# Reading the interface of a helical minibinder

The starting design is a 76-residue minibinder that lays its second and third helices against its target, a metal-binding protein from Streptosporangiaceae.

Starting design: PHFDLNKSAAELARDILRVTYDLIRRAKDKGGDPDLIKRAELFASVVREQKDKDILVQKIDDVFELIVMIEADINS

Target: MSVVTTYAVEGMTCGGCANRVRSALTTGIPGVDVIEVDPKAGRVQLSSAAPVSEEAVQAAVEKSGYRFAGILS

The two are predicted to dock like this:
Amino acid sequence: MSVVTTYAVEGMTCGGCANRVRSALTTGIPGVDVIEVDPKAGRVQLSSAAPVSEEAVQAAVEKSGYRFAGILS
Amino acid sequence: PHFDLNKSAAELARDILRVTYDLIRRAKDKGGDPDLIKRAELFASVVREQKDKDILVQKIDDVFELIVMIEADINS
Repeated sequence: MSVVTTYAVEGMTCGGCANRVRSALTTGIPGVDVIEVDPKAGRVQLSSAAPVSEEAVQAAVEKSGYRFAGILS
Repeated sequence: PHFDLNKSAAELARDILRVTYDLIRRAKDKGGDPDLIKRAELFASVVREQKDKDILVQKIDDVFELIVMIEADINS
């Protein structure tokens, strides 16, 4: 069983931003799969076997240079 | 636009913001895509709060991509 969670992320402009965010999440949170990064919508969707702490997601996003704007679903 | 990577983080952020706000102004004047304008404004707000120079250097690539996207939009 996997947990799918969607987060709001601001400051992404293009595909290069999406790659940086994806890399930061996969490096910073072992065991997550990044399902989607949508710079236009400002959304990131993750899948993991167990719930991931919101703080860990925020830290990874902000380390890559973008603004974490909370959980959407 | 050209950026001097030897500047301080604060000076680099200011340079990035100057380019970004000029681009936003031009996009608004030409009736550009409001979604692109909103994304540029959010980018500027993130740059304004950023103090890490290494991240600000990465933002230079982002502003060049914004320039390409917005200029393609308003000149089409």

Nothing here is measured: every structure and every effect on binding is a model's prediction.

The binder's Arg39, Phe43, Leu66 and Met69 gather around Thr13 in a target loop. Its Ile55 and Lys59 meet target Gly65, while its Glu49 and Asp62 form salt bridges with target Arg67 and Arg20, respectively. Each variant makes replacements in the parent sequence, meaning the best binder so far, and is compared with it.

## Helix 2 beside target Lys40

Binder Asp35 in helix 2 and Asp73 in helix 3 have no lasting contact with the target. Would Asp35→Glu with Asp73→Asn make the binder better?

Result: Probably, yes, and both enter the parent sequence. Glu35 rests against target Lys40, while Asn73 finds no partner. An extra methylene may bring the acid nearer the lysine's positive charge, but either replacement could account for the gain.

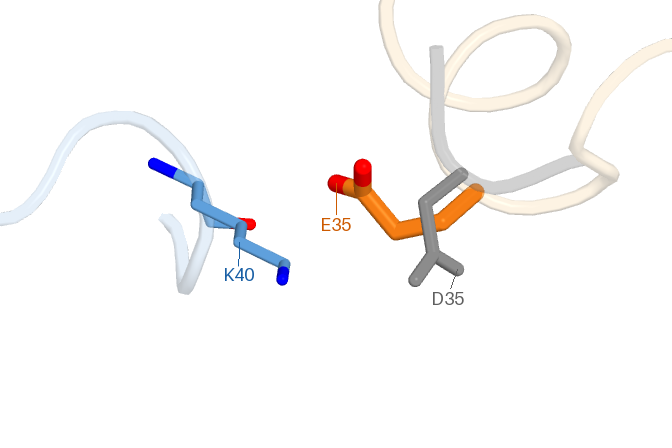
Asp35→Glu beside target Lys40, with the old side chain gray, the new one orange and the target residue blue. These views use one predicted model apiece and draw its polar contacts as dashes; the text goes by what most predictions agree on, which may be fewer bonds.

With Glu35 now touching target Lys40, is the Glu35→Leu variant predicted to bind less or more avidly than the parent sequence?

Result: Less avidly, in the model. Leucine makes no stable target contact, suggesting that hydrocarbon of similar size cannot stand in for the acid.

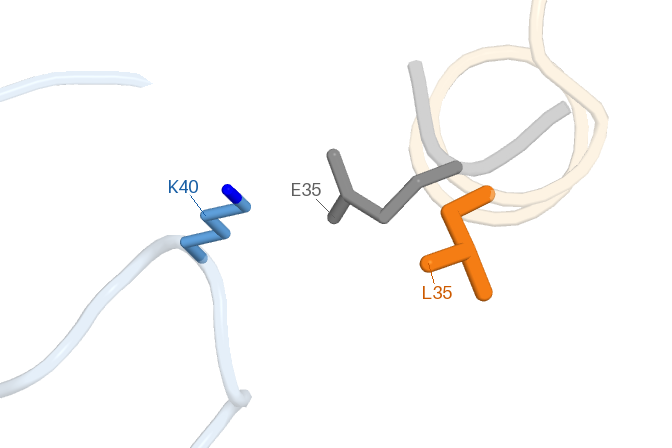
Glu35→Leu beside target Lys40.

Is predicted binding enhanced by Glu35→Arg, which places a long, basic side chain at that same contact with target Lys40?

Result: No, it is predicted to be greatly diminished. The contact disappears again. Repulsion between positive charges would explain why arginine fares worse than neutral leucine.

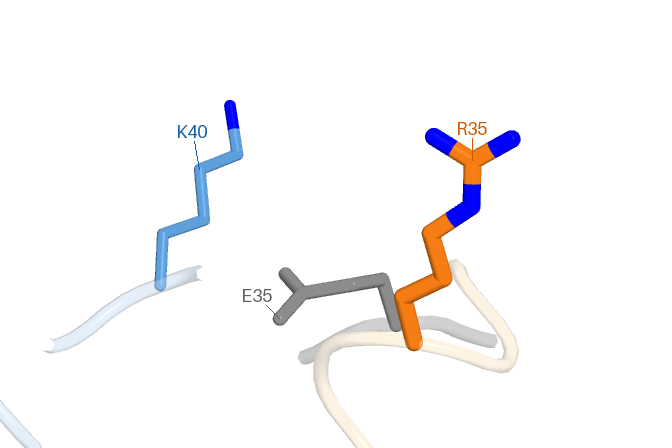
Glu35→Arg beside target Lys40.

One turn along, binder Arg39 hydrogen-bonds to the backbone of target Thr13 and leans on target Lys40. Would Arg39→Glu make the binder better?

Result: Probably not; it looks far worse. The model cannot place this binder reliably. Glutamate is shorter and cannot donate hydrogen bonds as arginine does, so the backbone link is probably lost.

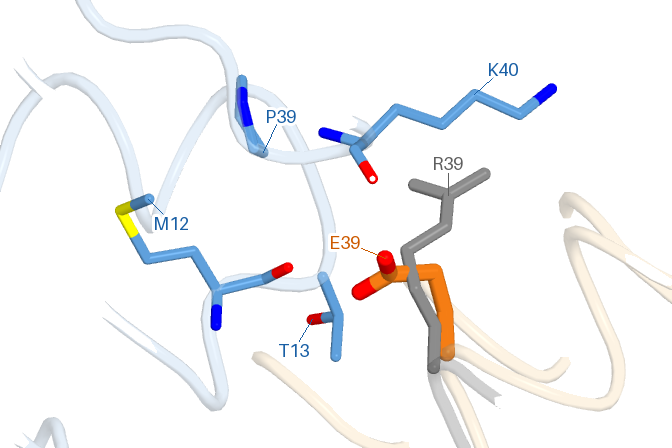
Arg39→Glu with target Met12, Thr13, Pro39 and Lys40.

## Around target Thr13 and Arg20

In helix 3, binder Asp62 pairs with target Arg20 and hydrogen-bonds to target Tyr66, while Glu35 still meets target Lys40. Should we expect Glu35→Lys with Asp62→Pro to bind less or more avidly?

Result: Far less avidly, by prediction. No dependable arrangement emerges. Proline removes the acid and can distort a helix, and lysine may repel target Lys40, but we cannot divide the blame.

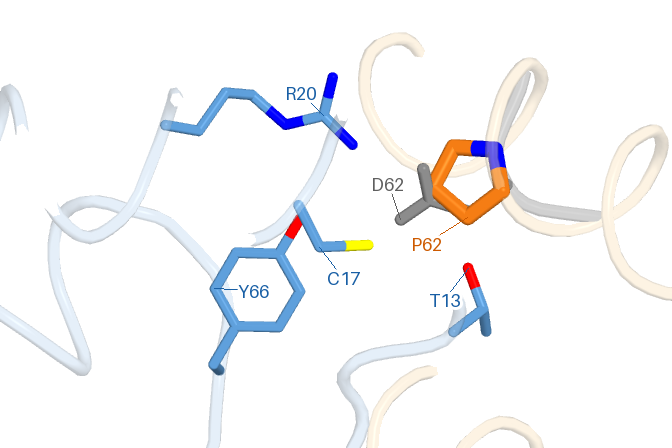
Asp62→Pro, overlaid on the earlier design's pose, with target Thr13, Cys17, Arg20 and Tyr66.

Binder Leu66 in helix 3 lies against target Thr13, and Glu35 against target Lys40. Is modelled binding enhanced by Glu35→Asn with Leu66→Arg?

Result: No, modelled binding is sharply diminished, and the binder's placement is uncertain. Arginine may be too long and too charged for the space beside the threonine, though losing the acid at position 35 may also contribute.

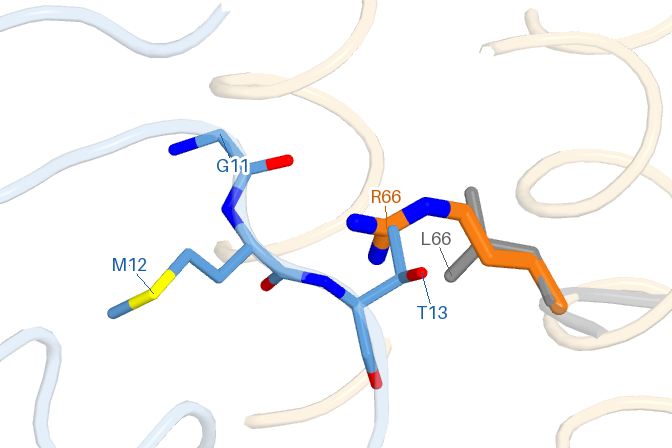
Leu66→Arg, overlaid on the earlier design's pose, with target Gly11, Met12 and Thr13.

Would Leu66→Val alone, keeping a hydrophobic side chain against target Thr13, make the binder better?

Result: Probably not; it looks far worse. Valine still touches Thr13, but binder Met69 loses its contact there and Glu35 parts from target Lys40. A shorter, beta-branched residue may change how the helices sit, so that a small replacement is felt at a distance.

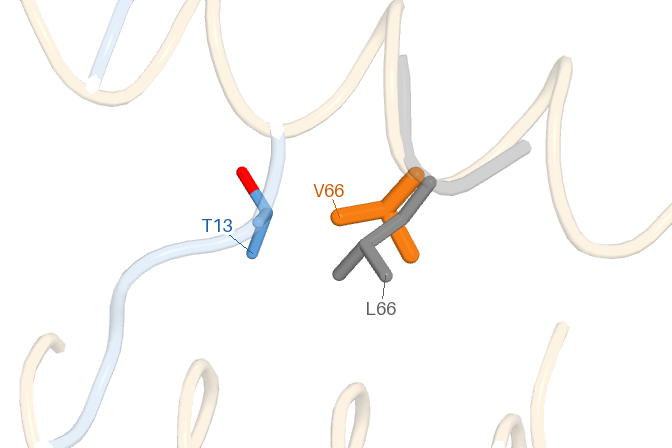
Leu66→Val beside target Thr13.

Binder Phe43 presses on target Thr13 from helix 2. Can you tell whether the Phe43→His variant is predicted to bind less or more avidly?

Result: Much less avidly, the model suggests, and it offers no trustworthy complex. Histidine keeps a ring, but a smaller, more polar one that probably covers the threonine less well.

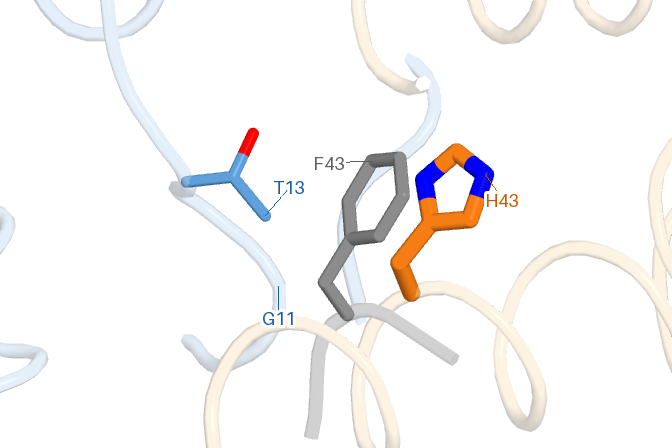
Phe43→His with target Gly11 and Thr13.

## Helix 2 and the loop before it

Binder Leu42 rests on Glu10 in a target strand. Is predicted binding enhanced by Leu42→Met?

Result: No, the prediction is essentially unaltered, and leucine stays. Methionine touches the same glutamate, so this spot seems to accept either hydrophobic shape.

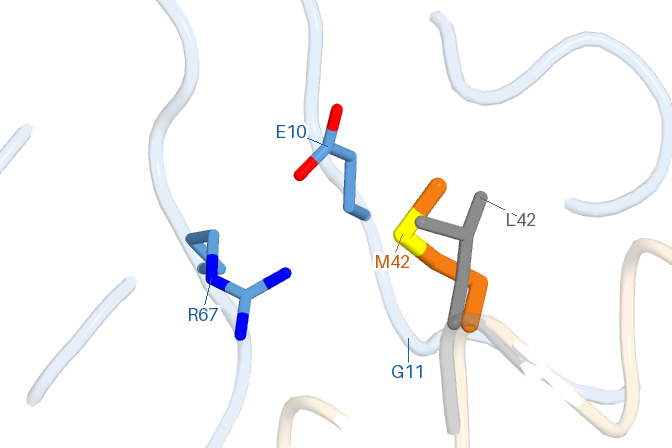
Leu42→Met with target Glu10, Gly11 and Arg67.

Binder Asp33 sits in the loop before helix 2, without a regular partner on the target. Would Asp33→Ser make the binder better?

Result: Probably, yes, and Ser33 joins the parent sequence. Serine has no such partner either, so contacts do not explain the gain. An effect on the loop or the start of the helix is one possibility.

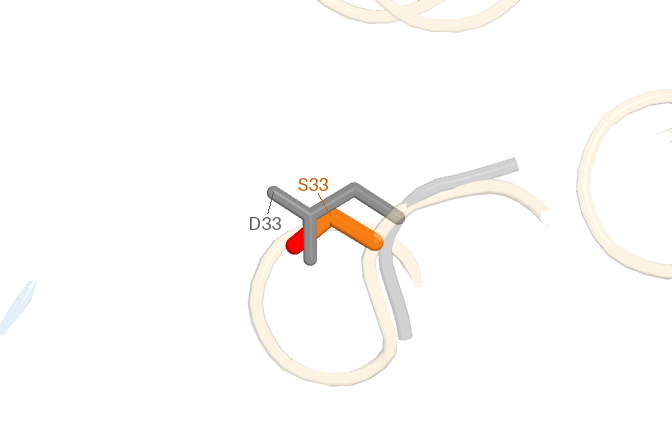
Asp33→Ser, with no target residue near enough to draw.

Binder Phe43 covers target Thr13, and Glu49 forms a salt bridge with target Arg67. Should Phe43→Thr with Glu49→Tyr be expected to bind less or more avidly?

Result: Far less avidly, as computed. The model settles on no convincing placement. Both a large hydrophobic surface and a charge pair are removed. The histidine variant suggests that losing Phe43 could suffice, leaving the effect of Tyr49 unknown.

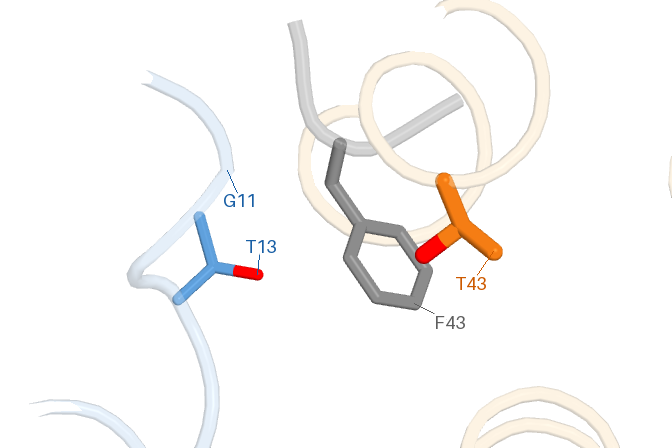
Phe43→Thr with target Gly11 and Thr13.

## The acids of helix 3

Binder Asp62 holds its salt bridge to target Arg20. Is computed binding enhanced by Asp62→Asn?

Result: No, computed binding is greatly diminished, with no reliable bound structure. Asparagine has nearly the same size and shape as aspartate, which points to the negative charge as the feature that matters.

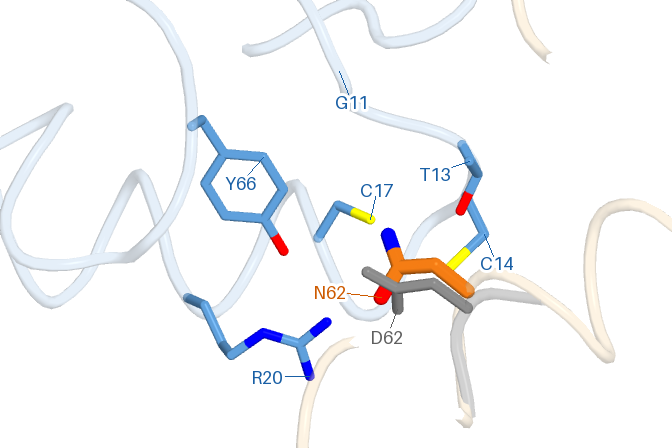
Asp62→Asn, overlaid on the earlier design's pose, with target residues including Thr13, Cys17, Arg20 and Tyr66.

Binder Glu65 lies against target Cys14. Would Glu65→Asp make the binder better?

Result: Probably not; it looks unchanged, and glutamate stays. The shorter acid still reaches Cys14, so length seems to matter little here. Binder Gln58 loses a contact with target Arg20 at no evident cost.

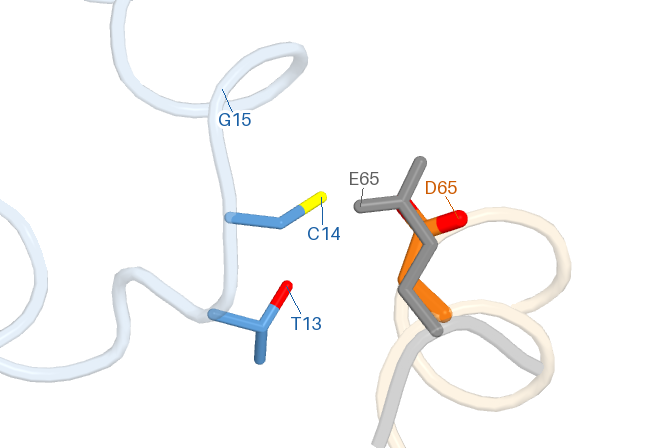
Glu65→Asp with target Thr13, Cys14 and Gly15.

## Along the backbone of the target's loops

Binder Ile55 in helix 3 sits on target Gly65. Is the Ile55→Arg variant predicted to bind less or more avidly than the parent sequence?

Result: Far less avidly, in the model. Arginine touches target Ser64 and Gly65 and hydrogen-bonds to the backbone of target Lys63, so the contacts alone do not explain the drop. Perhaps they cannot repay the cost of confining a flexible, charged side chain where a compact hydrophobic one fits.

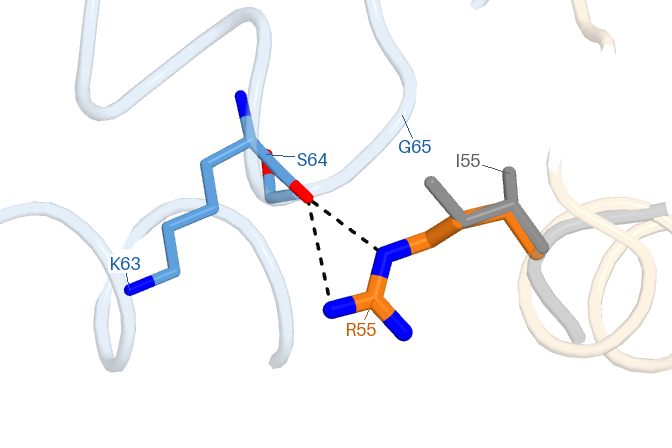
Ile55→Arg with target Lys63, Ser64 and Gly65.

A turn further on, binder Lys59 hydrogen-bonds to the backbone of target Gly65. Is predicted binding enhanced by Lys59→His?

Result: Yes, it is predicted to be enhanced, and His59 is carried forward. Histidine keeps the hydrogen bond and also nestles against target Gly65 and Tyr66. Glycine leaves its backbone exposed, which may suit a flat ring able both to pack and to donate a hydrogen bond.

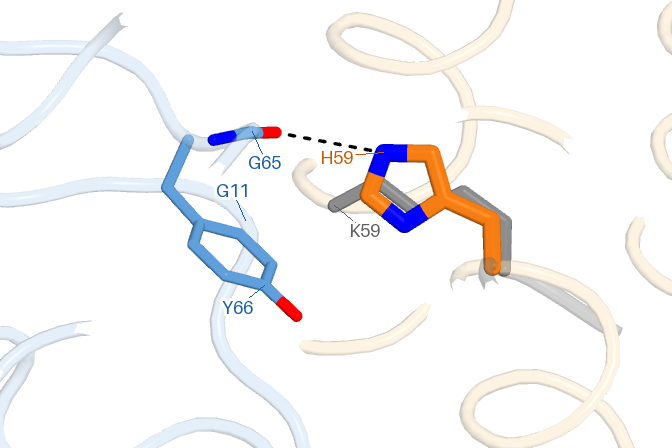
Lys59→His with target Gly11, Gly65 and Tyr66.

Back in helix 2, binder Arg39 bonds to the backbone of target Thr13 and touches target Lys40. Would Arg39→Lys make the binder better?

Result: Probably not; it looks worse. Lysine still touches Lys40 and hydrogen-bonds to the backbones of target Met12, Pro39 and Lys40. However, the Thr13 bond goes, as does binder Glu35's contact with Lys40. Keeping the positive charge seems to hurt less than reversing it, but arginine's reach and geometry apparently matter too.

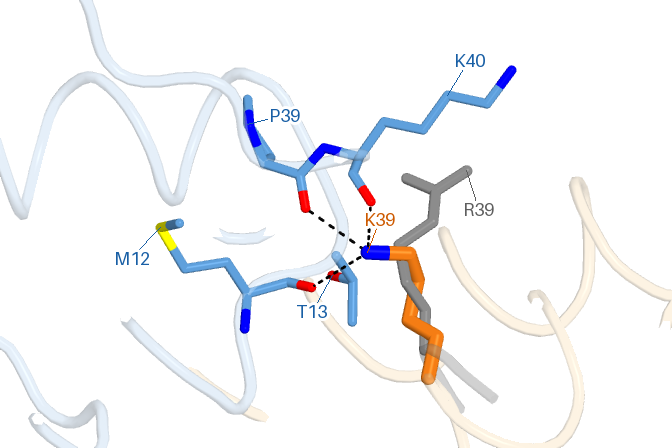
Arg39→Lys with target Met12, Thr13, Pro39 and Lys40.

Binder His59 bonds to target Gly65 and lies against both it and Tyr66, while binder Asn73 has no persistent target contact. Should we expect His59→Met with Asn73→Ala to bind less or more avidly?

Result: Much less avidly, by prediction. Methionine keeps both packing contacts but loses the hydrogen bond, and Ala73 gains no partner. The missing bond is a plausible cause, although an effect of alanine cannot be excluded.

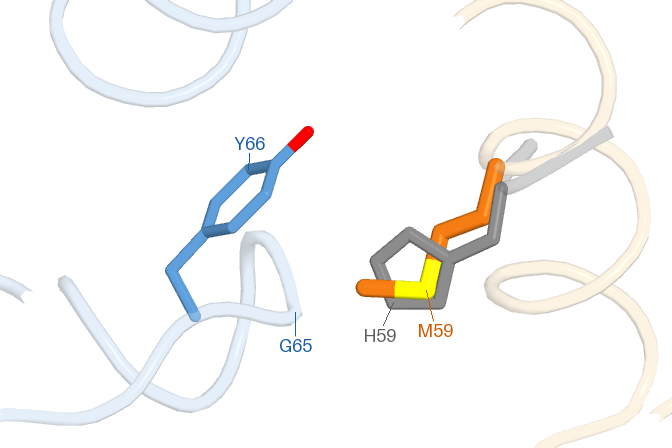
His59→Met with target Gly65 and Tyr66.

## The interface as a whole

The best design carries Asp33→Ser, Asp35→Glu, Lys59→His and Asp73→Asn. It is predicted to be far better than the start, and its interface is modelled with confidence.

Final design: PHFDLNKSAAELARDILRVTYDLIRRAKDKGGSPELIKRAELFASVVREQKDKDILVQHIDDVFELIVMIEANINS

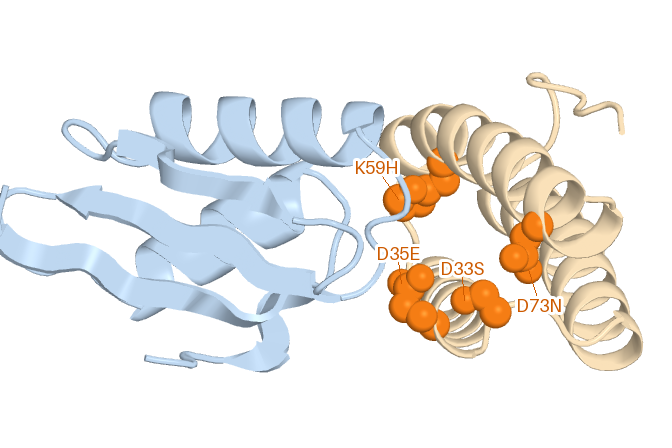
The final complex, with the target pale blue, the binder pale orange and side chains that differ from the start as orange spheres.

What does this target want from a binder? The predictions favor hydrophobic cover for target Thr13, supplied by binder Phe43 and Leu66 with Met69 alongside, and an arginine at binder position 39 to bond to that threonine's backbone. They favor acids facing the target's positive charges, with binder Asp62 at target Arg20 and binder Glu35 at target Lys40. Over target Gly65, they favor the binder's compact, hydrophobic Ile55 and its His59, which both packs and hydrogen-bonds.

Binder Ser45 and Val46 meet target Arg67 but, like Met69, go untested. Binder positions 42 and 65 each tolerate the conservative replacement tried, and serine is preferred to aspartate at 33 for reasons the contacts leave open.

The predictions argue against neutralizing or reversing the charges at binder positions 35, 39 and 62, and against putting polar or charged side chains at 43, 55 and 66. Near target Thr13, they disfavor even close substitutes, such as valine for binder Leu66 or lysine for binder Arg39.